Designing a minibinder for a bacterial pyrophosphokinase

The binder covers a patch where a helix lies beside a strand on 2-amino-4-hydroxy-6-hydroxymethyldihydropteridine pyrophosphokinase from a Rhodospirillaceae bacterium. All structures and outcomes described here are computed, and none is measured.

Target sequence: MVKVYIGIGSNLGDRVDNLHRALAAIDAFMTLEELSGVYETEPKYVLDQPAFLNMAVAGNCEMKPEELLASLKEAEVKIGRVPAAERYGPRAIDLDILFFGDQVVDQPDLQVPHPLIAEREFVLKPLADIAPQFRHPLAGRTIAEMLMALEVEGEAKAISVDV

The starting 74-residue minibinder: MLKVEIKREGKKVTITVEQEDGNKVKEIDNNGSVVIKLIRAKPEKDPEEKIETFKRFIEVHKIVMKLMKEVLAQ

The target's helix offers nonpolar Leu23 and Ala24 near acidic Asp27, while its strand exposes backbone around Leu32, Glu33 and Leu35. The binder meets them with its own helix and fourth strand. Each design mutates the current lead, the best binder so far, and is compared with it.

Is Val34→Ala predicted to improve, impair or maintain binding? Val34, on the binder's fourth strand, only grazes target Asp129, Ile130 and Pro132. The mutation is predicted to improve binding greatly, and this design becomes the current lead. Alanine grazes the same residues, so the contacts do not explain the gain, though a smaller side chain may let the strand settle more easily.

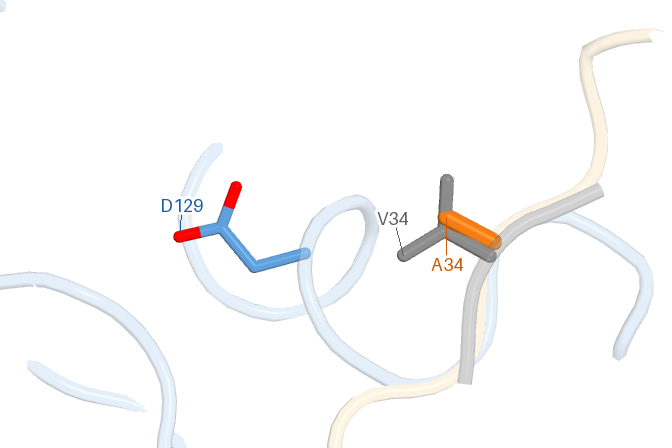
Val34→Ala near target Asp129, with the old side chain gray, the new one orange and the target blue. Only one of the repeated predictions is pictured each time, with dashes for its possible hydrogen bonds; the description keeps to bonds found in a majority of the models.

Does predicted binding go up, down or stay flat with Ala34→Val and Ile51→Thr? Ala34 lies lightly against the target around Asp129, and binder helix residue Ile51 rests on target Arg21 and Ala24. Far down, with no reliable placement on the target. Restoring valine undoes the earlier gain and threonine offers less nonpolar surface, so both may contribute.

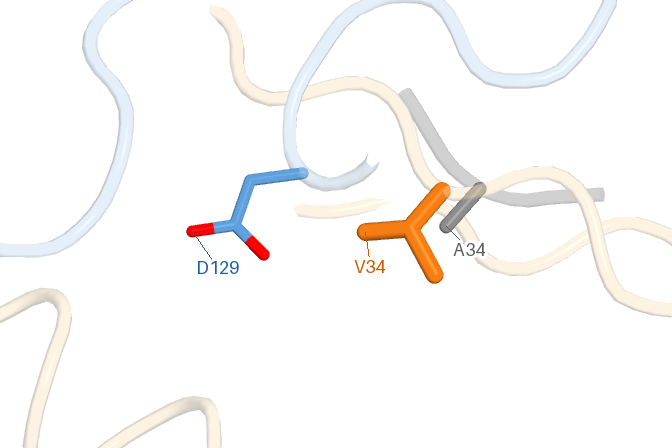
Ala34→Val near target Asp129, overlaid on the lead's pose.

Should Lys37→Arg with Met65→Ala make the binder stickier? Strand residue Lys37 brushes target Glu33 and Glu34, while helix residue Met65 brushes target Gly37, Tyr39 and Asp129. No, it is predicted to be much less sticky, and its position becomes uncertain. Such faint contacts explain little, and neither mutation can be singled out.

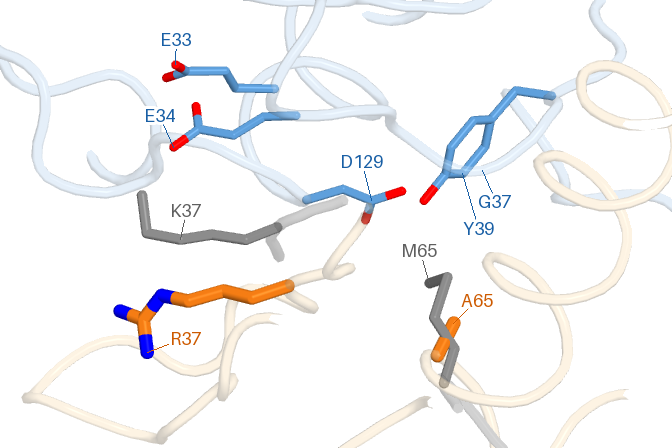
Lys37→Arg and Met65→Ala, overlaid near target Glu33, Glu34, Gly37, Tyr39 and Asp129.

Would you expect Leu38→Trp and Ile51→Leu to improve, impair or maintain binding? Binder Leu38 pairs its backbone with target Glu33 and leans on target Leu35, while Ile51 meets the target's helix. They are predicted to impair it severely, leaving no convincing complex. Tryptophan may be too bulky where the strands meet, although the reshaped side chain at 51 could also matter.

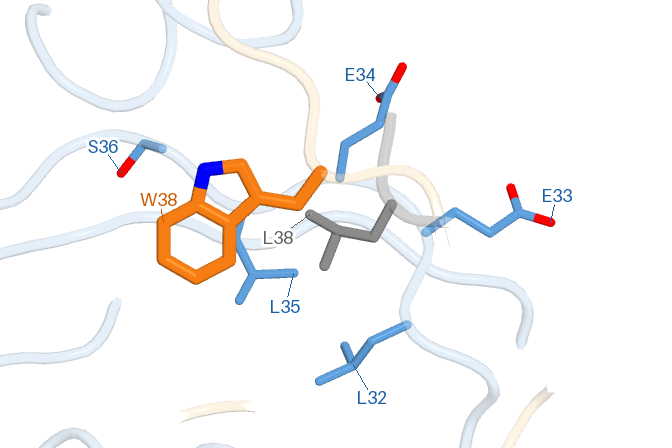
Leu38→Trp beside the target's Leu32 to Ser36.

Up, down or flat: what is predicted for Lys37→Ala with Lys50→Arg? Lys37 skims the target's strand, and binder helix residue Lys50 lies against target Ala24 and Asp27, forming a salt bridge with the latter. Sharply down, with no dependable pose. Arginine keeps the charge but may fit poorly, or removing Lys37's charge near the target's glutamates may be costly.

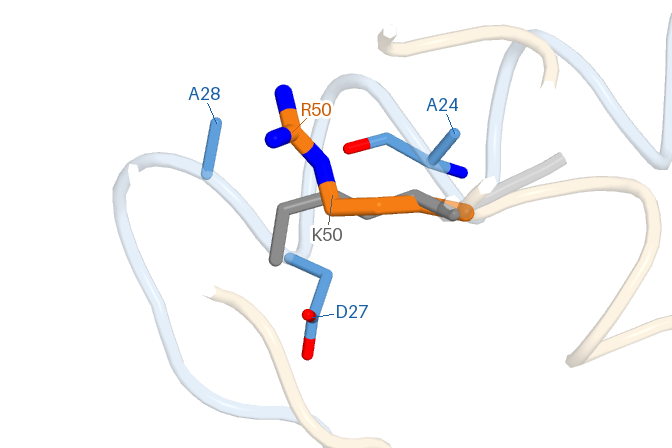
Lys50→Arg, overlaid near target Ala24, Asp27 and Ala28.

Are Lys50→Ile and Lys62→Tyr expected to make a stickier binder? These helix lysines contact target Asp27 and Asp162, respectively. No, the prediction is far less sticky, with no settled arrangement. Each mutation removes a positive charge beside an aspartate, a plausible cost that cannot be divided between them.

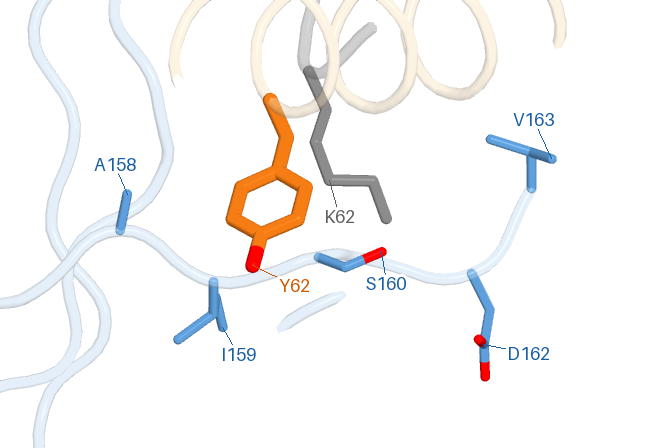
Lys62→Tyr near target Ala158, Ile159, Ser160, Asp162 and Val163.

Will Phe54→Met with His61→Met improve, impair or maintain predicted binding? On the binder's helix, Phe54 nestles among target Leu23, Ala24, Asp27 and Leu32, and His61 touches target Ser36. The pair is expected to impair it badly, and the binder finds no clear position. Both rings give way to flexible chains, which may hold this arrangement less well.

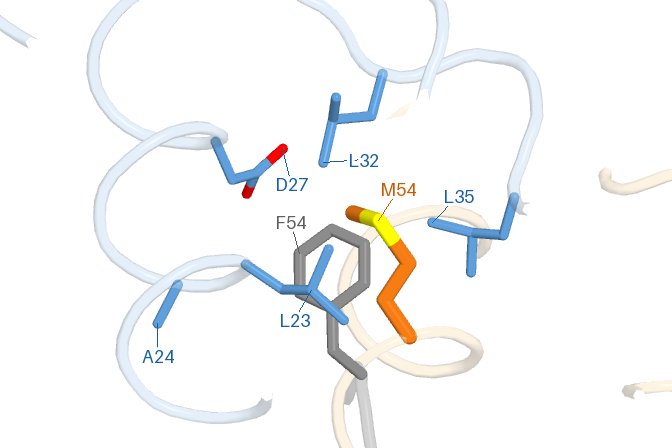
Phe54→Met among target Leu23, Ala24, Asp27, Leu32 and Leu35.

Does Phe54→Met alone send predicted binding up, down or nowhere? It replaces the ring lying between the target's helix and Leu32, while keeping binder His61. Far down, again without a trustworthy pose. In this lead, the mutation suffices for the loss, perhaps because the surrounding fit depends on the ring's shape.

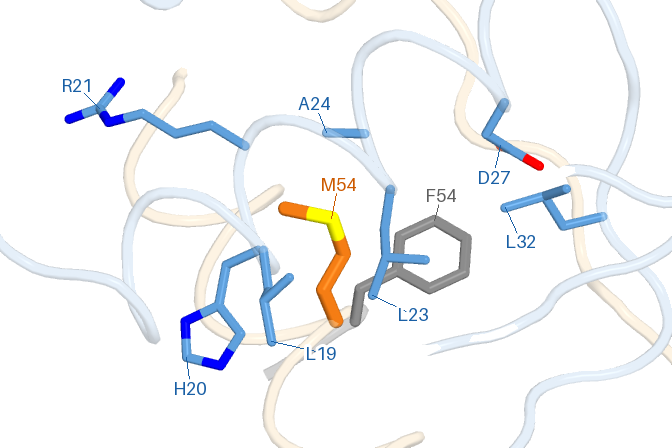
Phe54→Met, overlaid near target His20, Leu23, Ala24, Asp27 and Leu32.

Should Leu38→Lys and Ile51→Ala make the binder stickier? Leu38 sits against target Leu35, and Ile51 against target Arg21 and Ala24. No, it is predicted to be much less sticky and cannot be placed reliably. Lysine brings charge to a nonpolar contact and alanine shortens the side chain, so either could be responsible.

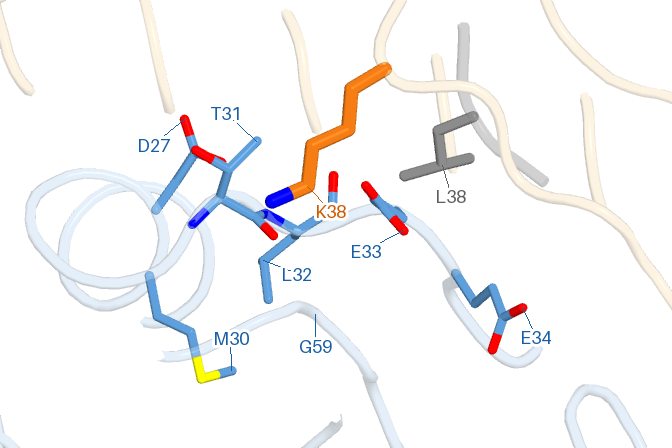
Leu38→Lys, overlaid near target Asp27 and Met30 to Glu34.

Is Glu48→Gln expected to improve, impair or maintain binding? Glu48, on the binder's helix, only just reaches target Arg21. The mutation is predicted to impair binding greatly, and no clear complex emerges. Neutral glutamine might lose an attraction to the arginine, but so faint a contact hardly explains the size of the drop.

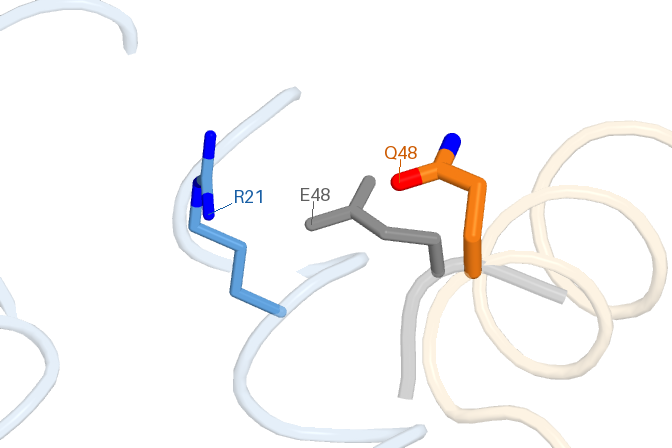
Glu48→Gln beside target Arg21.

Is the prediction up, down or flat for Phe54→Met with Met65→Lys? Phe54 occupies the patch around target Leu23 and Leu32, while Met65 grazes target Gly37, Tyr39 and Asp129. Far up, and both mutations join Ala34 in the current lead. Met54 keeps the ring's partners, Lys65 brushes target Val161, and the binder shifts. Its Ser33 now hydrogen-bonds to target Asp129, its Val35 meets target Ile130, and its Ile36 meets target Leu35. Its helix gives up contacts with target His20, Arg21 and Ala24 made by Lys55, Ile51 and Lys50, respectively. Since Met54 alone fares poorly, Lys65 makes the difference in this pairing, perhaps by favoring a pose that suits methionine.

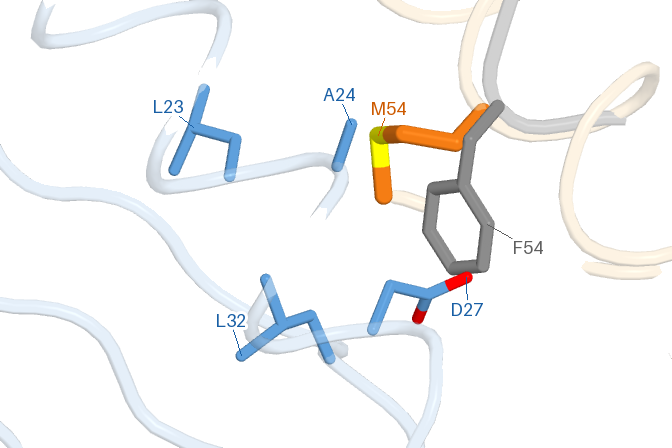
Phe54→Met by target Leu23, Ala24, Asp27 and Leu32, with the earlier binder overlaid.

Would Ser33→Val and Lys62→Leu be expected to add stickiness? Binder Ser33 hydrogen-bonds to target Asp129, and Lys62 lightly touches target His20 and Val163. No, the design is predicted to be far less sticky, with an unresolved pose. Valine has no hydroxyl to offer the aspartate, although losing the lysine may also count.

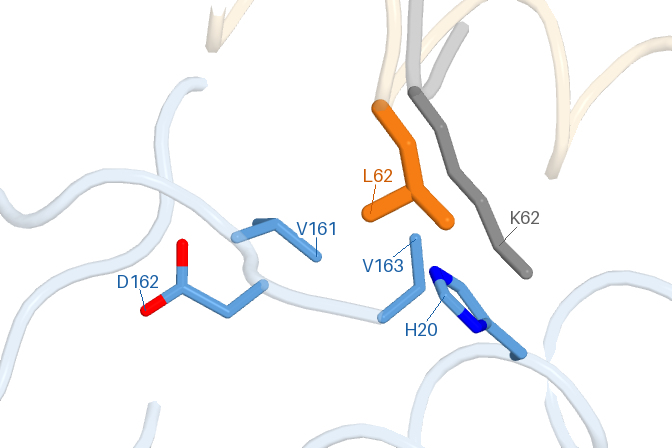
Lys62→Leu, overlaid near target His20, Val161, Asp162 and Val163.

Would you predict Arg40→Lys to improve, impair or maintain binding? From a binder loop, Arg40 forms a salt bridge with target Asp27, rests on target Thr31 and hydrogen-bonds to target Leu32's backbone. The mutation is expected to impair binding severely, with no dependable placement. Charge alone appears insufficient: arginine's broad tip can bridge several partners in a way lysine probably cannot.

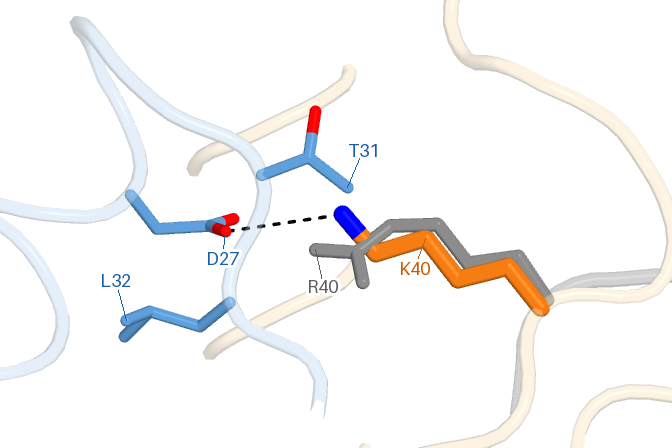
Arg40→Lys beside target Asp27, Thr31 and Leu32.

Up, down or flat: where do Val35→Lys and Met54→Ile take predicted binding? Binder Val35 rests on target Ile130, and Met54 spans the patch from target Leu23 to Leu32. Far down. Lys35 finds no lasting partner, and Ile54 retains only target Leu23. The binder shifts, losing Ser33's hydrogen bond, Ile36's backbone pairing with target Leu35 and Leu38's packing against target Glu33. Charge at 35 and branching at 54 may both disturb the fit.

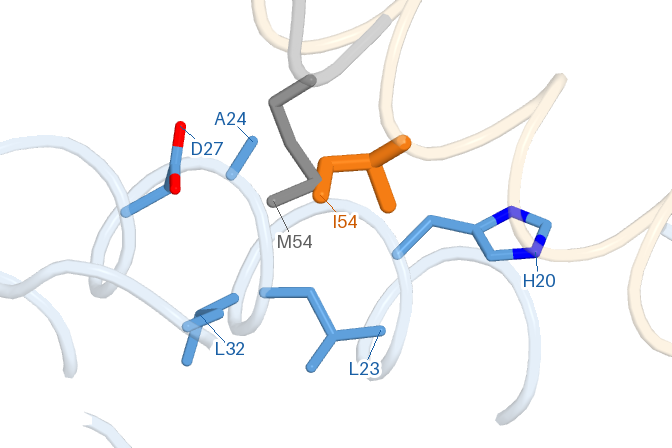
Met54→Ile near target His20, Leu23, Ala24, Asp27 and Leu32.

Should Val35→Arg alone make the binder stickier? It replaces the small nonpolar side chain touching target Ile130. No, the prediction is much less sticky. Arginine forms a salt bridge with target Glu34 but approaches the like-charged target Lys3. The binder shifts, regaining helix contacts with target His20, Leu23 and Leu35, while its Ser33 and Ile36 lose their partners. As with lysine, a long charged chain seems to unseat this end of the strand.

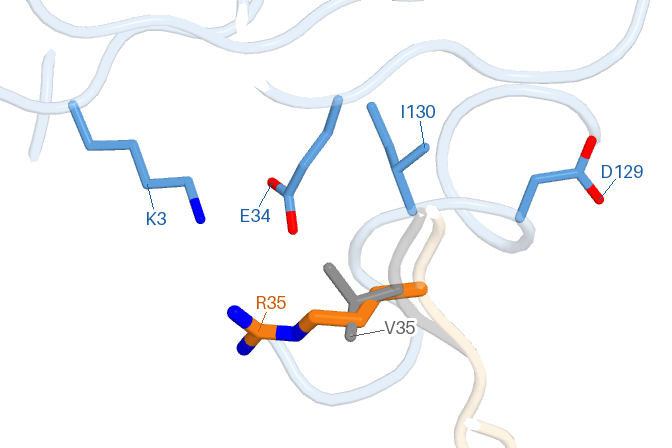
Val35→Arg near target Lys3, Glu34, Asp129 and Ile130, with the earlier binder overlaid.

Will Thr16→Ile improve, impair or maintain predicted binding? Thr16, on the binder's second strand, has no lasting contact with the target. The mutation is predicted to impair binding greatly, leaving the pose uncertain. The contacts offer no explanation, though an effect on the binder's own fold is possible.

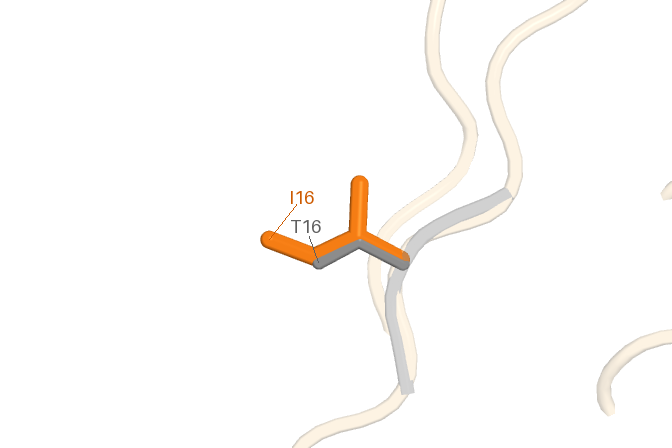
Thr16→Ile, overlaid on the lead's pose.

Do Val4→Ile and His61→Ile move predicted binding up, down or not at all? In this lead, neither Val4 on the binder's first strand nor His61 on its helix steadily touches the target. Up, and both are carried into the current lead. Ile4 makes no steady contact, while Ile61 brushes target Leu35. Binder Leu38, Ile58 and Lys65 gain contacts with target Leu32, Leu23 and Val163, respectively, and binder Glu44 no longer sits close to the like-charged target Asp27. Snugger packing may explain the gain, but neither mutation is tested alone.

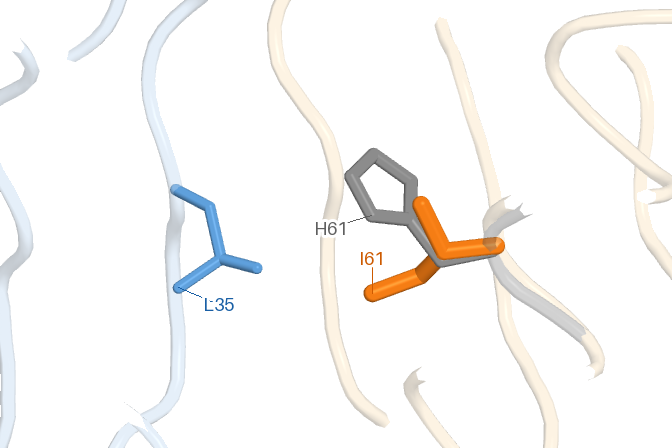
His61→Ile beside target Leu35.

Is Lys50→Thr expected to make the binder stickier? Lys50 now lies against target Asp27 and hydrogen-bonds to its backbone. No, it is predicted to be far less sticky. Threonine touches target Asp27 and Ala28 without that hydrogen bond. Binder Ile61 and Lys62 gain contacts with target Val163 and Asp162, but binder Ile58 loses target Leu23, and binder Lys69 loses its salt bridge to target Asp162. Lysine's particular reach and shape probably help position the helix.

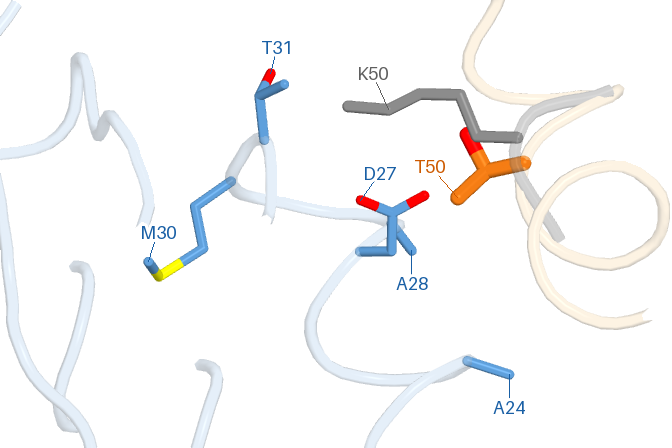
Lys50→Thr near target Ala24, Asp27, Ala28, Met30 and Thr31.

The best design overall carries Val4→Ile, Val34→Ala, Phe54→Met, His61→Ile and Met65→Lys. It is predicted to bind far better than the starting design, with a confidently modelled interface.

Its sequence: MLKIEIKREGKKVTITVEQEDGNKVKEIDNNGSAVIKLIRAKPEKDPEEKIETMKRFIEVIKIVKKLMKEVLAQ

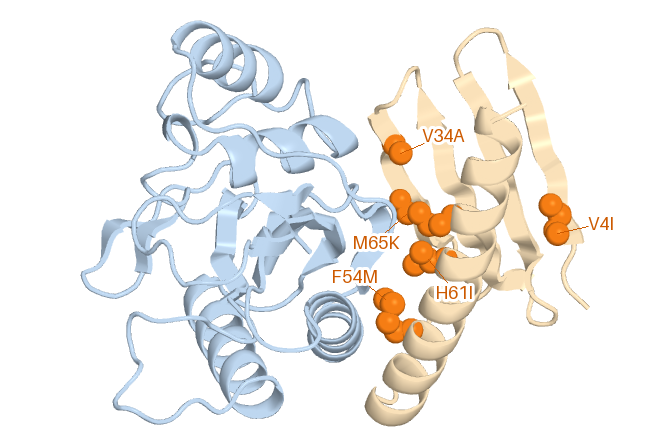
The final complex, with the target pale blue, the binder pale orange and the mutated side chains as orange spheres.

The predictions favor a binder that pairs with the target's strand through the backbones of binder Ile36 and Leu38, with their nonpolar side chains against target Leu35 and Leu32. Nearby, they favor a hydrogen-bond donor at binder position 33 for target Asp129, small alanine at 34, and compact, nonpolar valine at 35 for target Ile130. Around target Asp27, they prefer binder Arg40 and Lys50.

On the binder's helix, the favored side chains are nonpolar at 54 and 58, covering target Leu23 and its neighbors, with methionine at 54 favored only alongside Lys65. Binder Lys65 and Lys69 reach target Val163 and Asp162, and Ile61 is favored in company with Ile4.

The predictions discourage long charged side chains at binder position 35, lysine at 40 and threonine at 50. Bulk or charge at 38 and branching at 54 are also suspect, though tested only in pairs. Even binder Thr16 and Glu48, with little or no target contact, call for caution, since replacing either brings a large predicted loss.